A tyrosine stands out on the helical face of the target, a DUF1844 domain-containing protein. In the starting antibody Fv, a light-chain loop both rests against it and hydrogen-bonds to it.

Target: MSDESDDFSEPPTDDDFAELDRELQEARARVAEAPVETVITNHAVGLYELAAIHLSASPPDLEAAALAIDAFACLIEGLAGRLGEESSTLEAALANIRMAFVQVKQMTAGEAQAE

Starting design: VH: EVQLVQSGPELKKPGASVKVSCKASGYFIIDLYINWVRQAPGQGLEWMGWIDVNTGETTYADDFKGRFVFSLDTSVSTAYLQISSLKAEDTAVYYCERVPLDSNWGQGTLVTVSS VL: DIQVTQSPSSLSASVGDRVTITCITSTDVGLKLNWYQQKPGKVPKLLISGAIILGPGVPSRFSGSGSGTDFTLTISSLQPEDVATYYCLQDYNDTATFGQGTKVEIK

Co-folded model of the target and the binder:
């Protein structure tokens, strides 16, 4: 009786499982090596970057950018300085991205650039 | 803070190959790409292309199609740039950059191609 | 494909001066233009993304403006630590192009 496995569905091999397990263990070890404040700061920066991506899109996506900015704000304000020295940098970044949002909104409303 | 650590300087003869590594410390979040950027001695920055860290998809600038190959080994969080058939004009510092926003540049790898 | 022309190629200014650097793209890139700083002997650092968005930790004396094809980086009050070469990068669609760079010096 022939094997019914064909080109469309190859079952994982023992080597495939070993490779996946190694990759998963390496990823977990990498997260565990970093101080938790550093990991959280990277997530916060990721939300800032997500907002910037949507603000700079062609055309700008103000709804998505606003959601990313709100998520960034919740994280920064909810932690209330618990990220140590990086807290002030992230708070300034929040102010800057909020200002950028207003500028992009004005541009998309068709306002001419002031001289 | 995520850092990118590149392999050390290389001295090669024309016609040889070189493989530059770029290892990320920390972990990646949302839709990250690795850019490769070249800077010949005393000259400006040249964008070579990028690789999507989630899919492995690559895009090359026109001048870098052919001899230049980007790859990933996600099990060790490392991106690679391989250059084959090295020419004297390939002498440069090669940077990896994690995009889009933060200063997440590798320290650069000097590749010198000399007879 | 998109050409980026950056000007001036170099400039010299006094501490406290307002400095402007321009980039012009060959086609409309919307807001997809970024500004980088490379201090002598250092790796490049992103200053501004999306034409106007300051990177985290970038001093407020830096600002970006423009959209479409004409873009400006402004340093409102030049400081000694701002001695660097500045590059714009368009990243419209799937490819990118650096401008030629602008070397800024203190006279």
């Amino acid at each position: 009786m022939s094997d019914e496995s064909d080109d469309f569905s190859e079952p994982p091999t023992d080597d495939d499982f070993a490779e996946l397990d190694r990759e998963l263990q390496e990823a977990r070890a990498r997260v565990a090596e970093a101080p938790v404040e550093t990991v959280i700061t990277n997530h916060a920066v990721g939300l800032y970057e997500l907002a910037a991506i949507h603000l700079s899109a062609s055309p700008p996506d103000l709804e998505a950018a606003a959601l990313a900015i709100d998520a960034f704000a919740c994280l920064i304000e909810g932690l209330a300085g618990r990220l140590g020295e990086e807290s002030s940098t992230l708070e300034a970044a929040l102010a800057n991205i909020r200002m950028a949002f207003v500028q992009v909104k004005q541009m998309t409303a068709g306002e001419a650039q002031a001289e | 803070e995520v850092q990118l650590v590149q392999s050390g300087p290389e001295l090669k003869k024309p016609g040889a190959s070189v493989k530059v590594s770029c290892k990320a410390s920390g972990y990646f979040i949302i839709d990250l790409y690795i850019n490769w950027v070249r800077q010949a001695p005393g000259q400006g920055l040249e964008w070579m292309g990028w690789i999507d860290v989630n899919t492995g998809e690559t895009t090359y600038a026109d001048d870098f199609k052919g001899r230049f190959v980007f790859s990933l080994d996600t099990s060790v969080s490392t991106a690679y740039l391989q250059i084959s058939s090295l020419k004297a004009e390939d002498t440069a510092v090669y940077y990896c950059e994690r995009v889009p926003l933060d200063s997440n540049w590798g320290q650069g790898t000097l590749v010198t191609v000399s007879s | 494909d998109i050409q980026v022309t950056q000007s001036p190629s170099s400039l010299s200014a006094s501490v406290g001066d307002r400095v402007t650097i321009t980039c012009i793209t060959s086609t409309d890139v919307g807001l997809k233009l970024n500004w980088y700083q490379q201090k002598p002997g250092k790796v490049p650092k992103l200053l501004i993304s999306g034409a106007i968005i300051l990177g985290p930790g970038v001093p407020s004396r830096f600002s970006g403006s423009g959209s479409g094809t004409d873009f400006t980086l402004t340093i409102s009050s030049l400081q000694p630590e701002d001695v660097a070469t500045y590059y714009c990068l368009q990243d419209y669609n799937d490819t990118a192009t650096f401008g030629q760079g602008t070397k800024v010096e203190i006279k």

All structures and outcomes here are computed predictions, not measurements. Binder residues are marked heavy or light and numbered sequentially along each chain.

## Candidate 1

Problem: Do light L31V and I53L gain or lose predicted affinity?

Solution: They lose a great deal. In the starting design, light L31 (CDR-L1) meets target S56 and V104, while light I53 (CDR-L2) nestles among target Y48, A52, L55 and I97. The candidate cannot be placed reliably, so the cause is unclear. The start remains the working design.

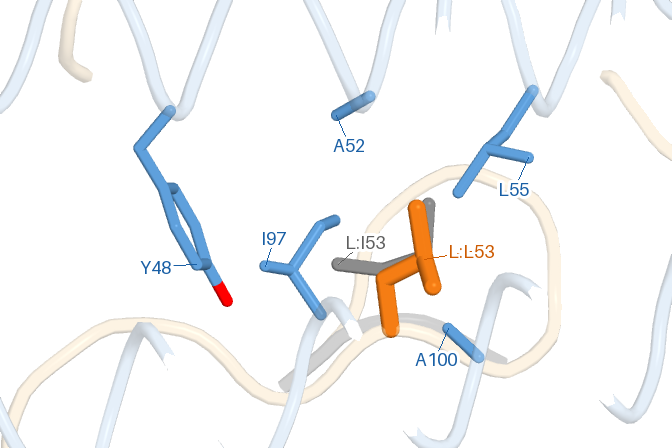
Light I53L overlaid on the earlier pose, old side chain gray and new orange, with target Y48, A52, L55 and I97 in blue. Here and below, any dashes link polar atoms that lie close in one sampled model; only those that persist from model to model count as bonds in the text.

## Candidate 2

Problem: Do heavy L101F and D102N, in CDR-H3, make a better predicted binder?

Solution: Yes. Heavy L101 reaches only target E49, whereas phenylalanine also covers G46, L50 and I53, plausibly burying more helix surface. Heavy N102 only grazes the target but removes a negative charge near target E49. Both edits are kept.

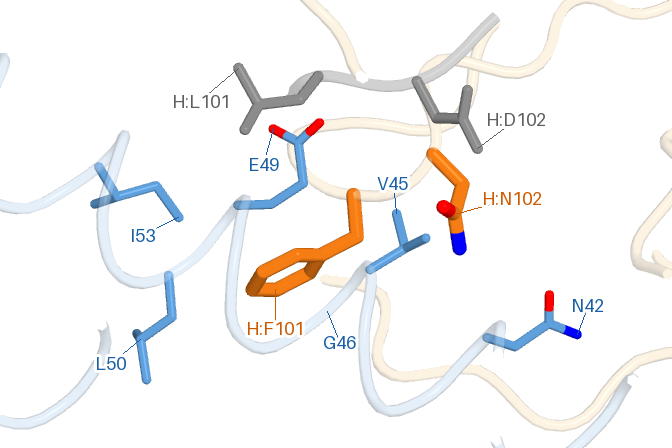
Heavy L101F and D102N near target G46, E49, L50 and I53, with the old binder overlaid on the new pose.

## Candidate 3

Problem: With heavy N102D and light I53M, is modelled binding tighter or looser than the working design's?

Solution: Far looser. No dependable pose emerges. Restoring a charge near target E49 could hurt, as could replacing the branched light I53 with flexible methionine. Neither edit stays.

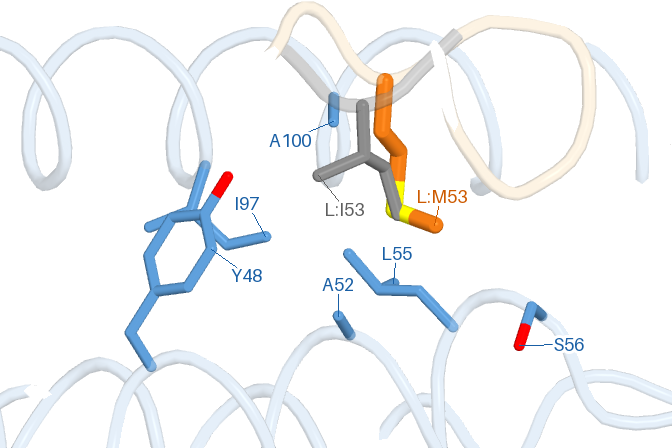
Light I53M beside target Y48, A52, L55 and I97.

## Candidate 4

Problem: Up, down or flat: predicted binding after light K32Q and G55Y?

Solution: Up. In CDR-L2, light G55 only skims target Y48, but tyrosine lies against target E49 and hydrogen-bonds to it. Light P56 also gains target A93. These gains may outweigh light Q32's fainter contact with target S56. Both edits carry forward.

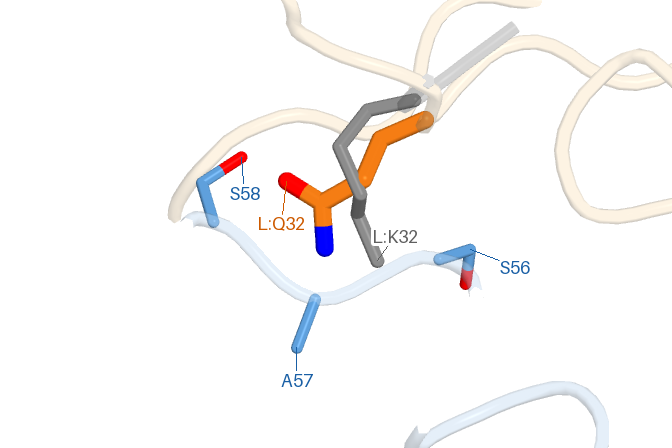
Light K32Q beside target S56, A57 and S58.

## Candidate 5

Problem: How do light L54V and Y55P affect computed binding strength?

Solution: It decreases. Light V54 retains the backbone hydrogen bond to target Y48, but proline cannot reproduce tyrosine's bond to target E49. Heavy F101 also loses target L50. New contacts with target S58 and M107 apparently fail to compensate, and both edits are dropped.

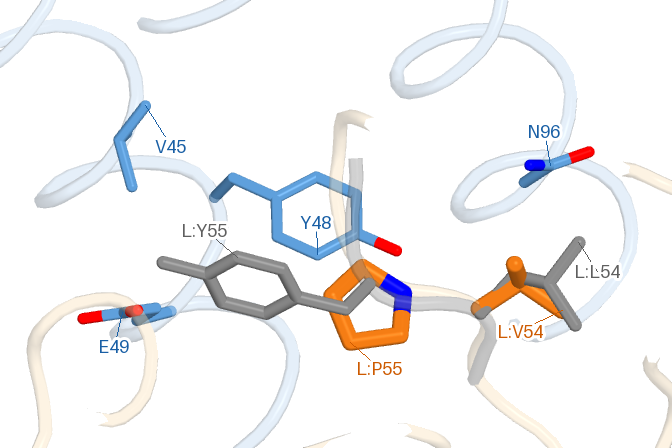
Light L54V and Y55P near target Y48 and E49.

## Candidate 6

Problem: Is affinity expected to rise or fall with light G30L and G50Q?

Solution: It falls sharply. Light G30 (CDR-L1) and G50 (CDR-L2) brush target S58 and S56, respectively. Larger residues may crowd the interface or strain these loops, though no trustworthy pose shows this. The glycines stay.

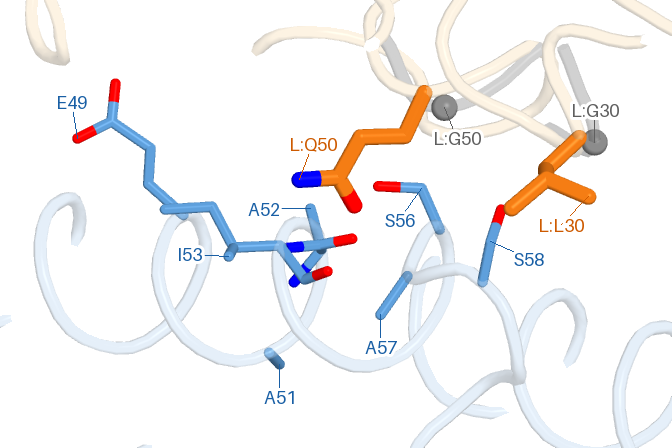
Light G30L and G50Q overlaid on the earlier pose, near target A52, S56 and S58.

## Candidate 7

Problem: Does heavy V99G, with light S49M and Y92H, improve the modelled binder?

Solution: It does. At light framework position 49, methionine settles against target A52, which serine scarcely reaches, and light I53 gains target A100. Better nonpolar packing is a plausible reason, although heavy G99 (no lasting contact) and light H92 (still grazing target S58) may contribute. All three edits join the working design.

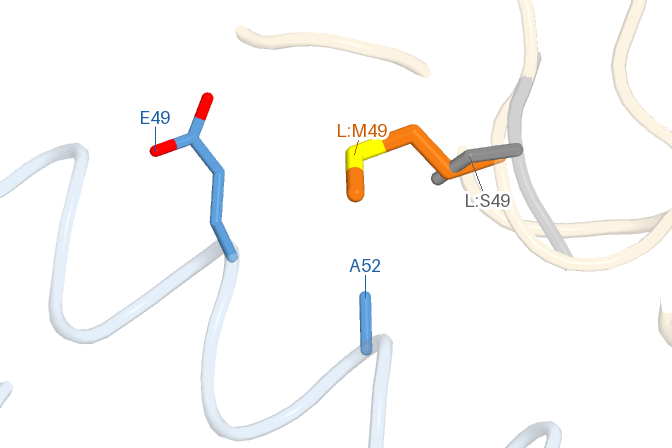
Light S49M beside target E49 and A52.

## Candidate 8

Problem: Do heavy I29L and light G50D tighten or loosen predicted binding?

Solution: They loosen it. Heavy position 29 (CDR-H1) meets target H43 either way. Light D50 adds a hydrogen bond to target S56, but light L31, M49 and I53 lose target V104, A52 and L55, respectively, suggesting that aspartate displaces its neighbours. Neither edit is kept.

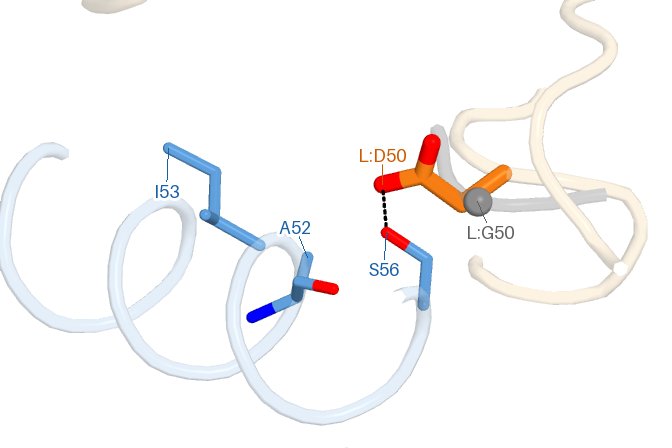
Light G50D beside target A52, I53 and S56.

## Candidate 9

Problem: Up, down or flat: computed binding after light M49S and Y55R?

Solution: Down. Arginine trades tyrosine's packing and hydrogen bond for a salt bridge with target E49, while serine largely gives up target A52. Charge pairing seems insufficient to repay the lost packing. The working design stands.

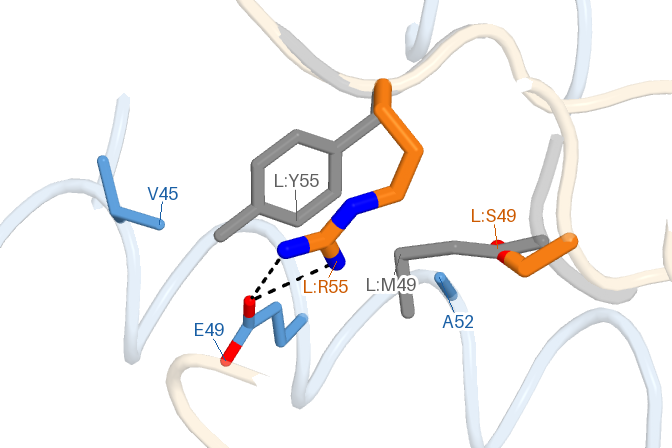
Light M49S and Y55R near target V45, E49 and A52.

## Candidate 10

Problem: What do heavy I29V and light I53Y and L54F do to expected binding strength?

Solution: It drops steeply. Tyrosine may be too bulky for the hollow that light I53 occupies beside target Y48, but without a credible pose no single edit can be blamed. All are discarded.

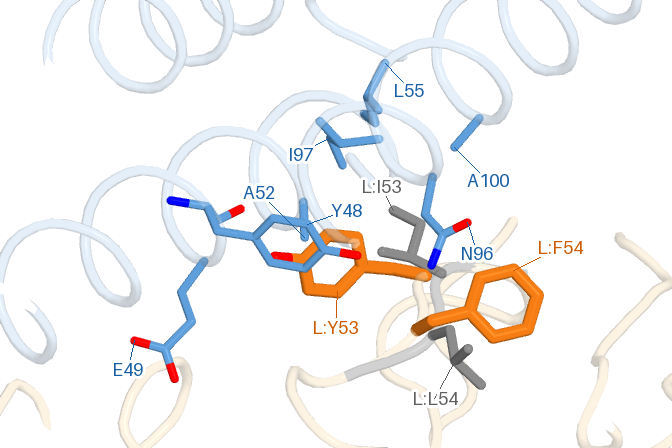
Light I53Y and L54F overlaid on the earlier pose, near target Y48, L55 and I97.

## Candidate 11

Problem: Does the candidate with light L31I and P56A gain or lose modelled affinity?

Solution: It loses heavily. Light I31 keeps target S56 but misses V104, and the smaller light A56 keeps target Y48 but misses A93. Heavy Y27 and F101 also shed contacts, suggesting a wider shift. Neither edit survives.

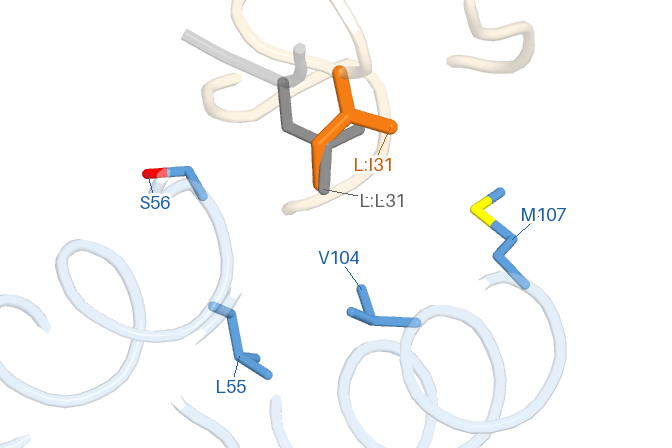
Light L31I beside target S56, V104 and M107.

## Candidate 12

Problem: Are light G50N and I52L predicted to make a better binder?

Solution: No, a worse one. Light N50 hydrogen-bonds to target S56 and the backbone of target A52, while light L52 keeps target Q103 but loses A100. The added polar bonds may not repay the cost of shedding water and losing packing. Both edits are dropped.

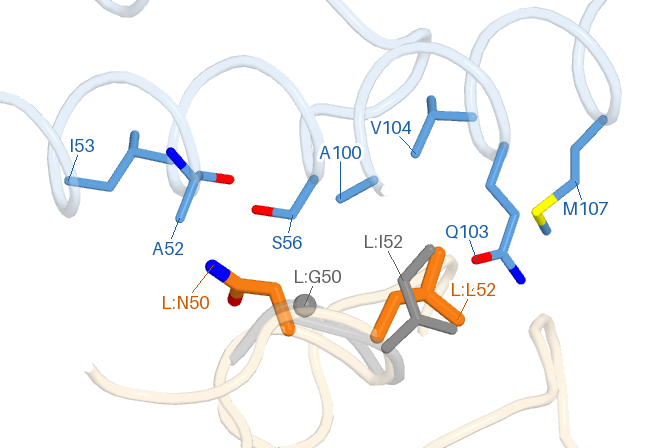
Light G50N and I52L near target A52, S56, A100 and Q103.

## Candidate 13

Problem: Is computed binding tighter or looser with heavy N102Q and light Y55G?

Solution: Looser. In the working design, heavy N102 now leans on target N42 and bonds through its backbone to target E49; the longer glutamine keeps only the bond. Glycine removes light Y55's hold on target E49, and light P56 loses target A93. Either edit could be responsible, and neither stays.

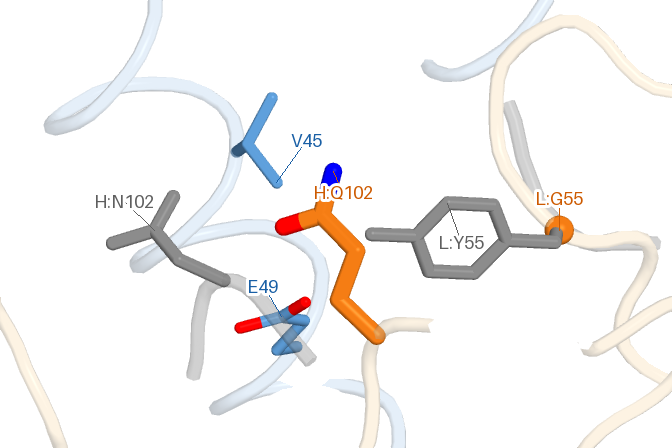
Heavy N102Q and light Y55G near target V45 and E49, with the old binder overlaid on the new pose.

## Candidate 14

Problem: Up, down or flat: expected binding after light Q32N and Y55G?

Solution: Far down. Light Q32 (CDR-L1) by now hydrogen-bonds to the backbone of target S56; the shorter asparagine bonds to target S58 instead. Light-chain contacts with target E49 and A93 vanish again, probably contributing to the loss. The working design is unchanged.

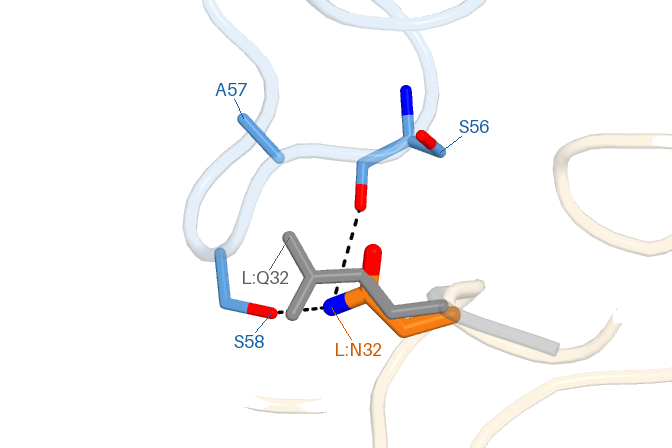
Light Q32N beside target S56, A57 and S58.

## Candidate 15

Problem: What is the impact of light Q32F and L54V on predicted binding strength?

Solution: It decreases. Phenylalanine's ring cannot supply glutamine's hydrogen bond to target S56, and light L31 loses target V104. Light V54 preserves the backbone bond to target Y48, so light F32 seems the likelier cause. Both edits are set aside.

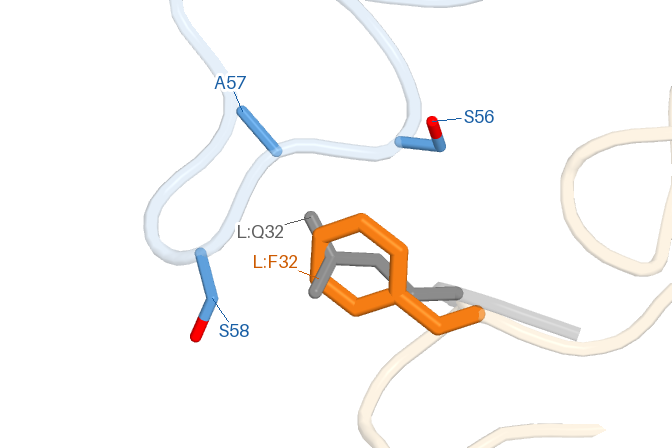
Light Q32F beside target S56, A57 and S58.

## The resulting design

Candidate 7 is the best overall, with far better predicted binding than the start. It carries heavy V99G, L101F and D102N, and light K32Q, S49M, G55Y and Y92H.

Final design: VH: EVQLVQSGPELKKPGASVKVSCKASGYFIIDLYINWVRQAPGQGLEWMGWIDVNTGETTYADDFKGRFVFSLDTSVSTAYLQISSLKAEDTAVYYCERGPFNSNWGQGTLVTVSS VL: DIQVTQSPSSLSASVGDRVTITCITSTDVGLQLNWYQQKPGKVPKLLIMGAIILYPGVPSRFSGSGSGTDFTLTISSLQPEDVATYYCLQDHNDTATFGQGTKVEIK

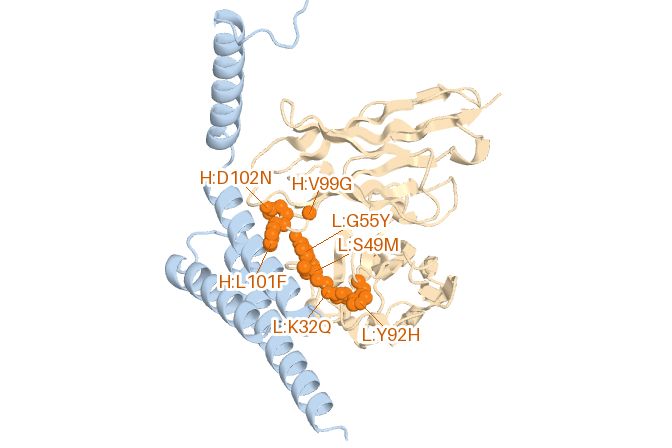
The final complex, target pale blue and binder pale orange, with side chains that differ from the start as orange spheres.

## What this target wants

Because edits always come in groups, individual preferences are inferences. Around target E49, the predictions favor aromatic rings at heavy 101 and light 55, with neutral asparagine at heavy 102. Across the helical face, they favor closely fitting nonpolar side chains: light L31, M49, I52, I53 and P56. Light Q32 bonds to target S56, the light L54 backbone holds target Y48, and heavy Y27 and I29 cover target H43.

The predictions argue against replacing light I53 or L31, even conservatively, enlarging light G50, or giving up light Y55. They also disfavor adding a hydrogen bond or salt bridge at the expense of existing packing.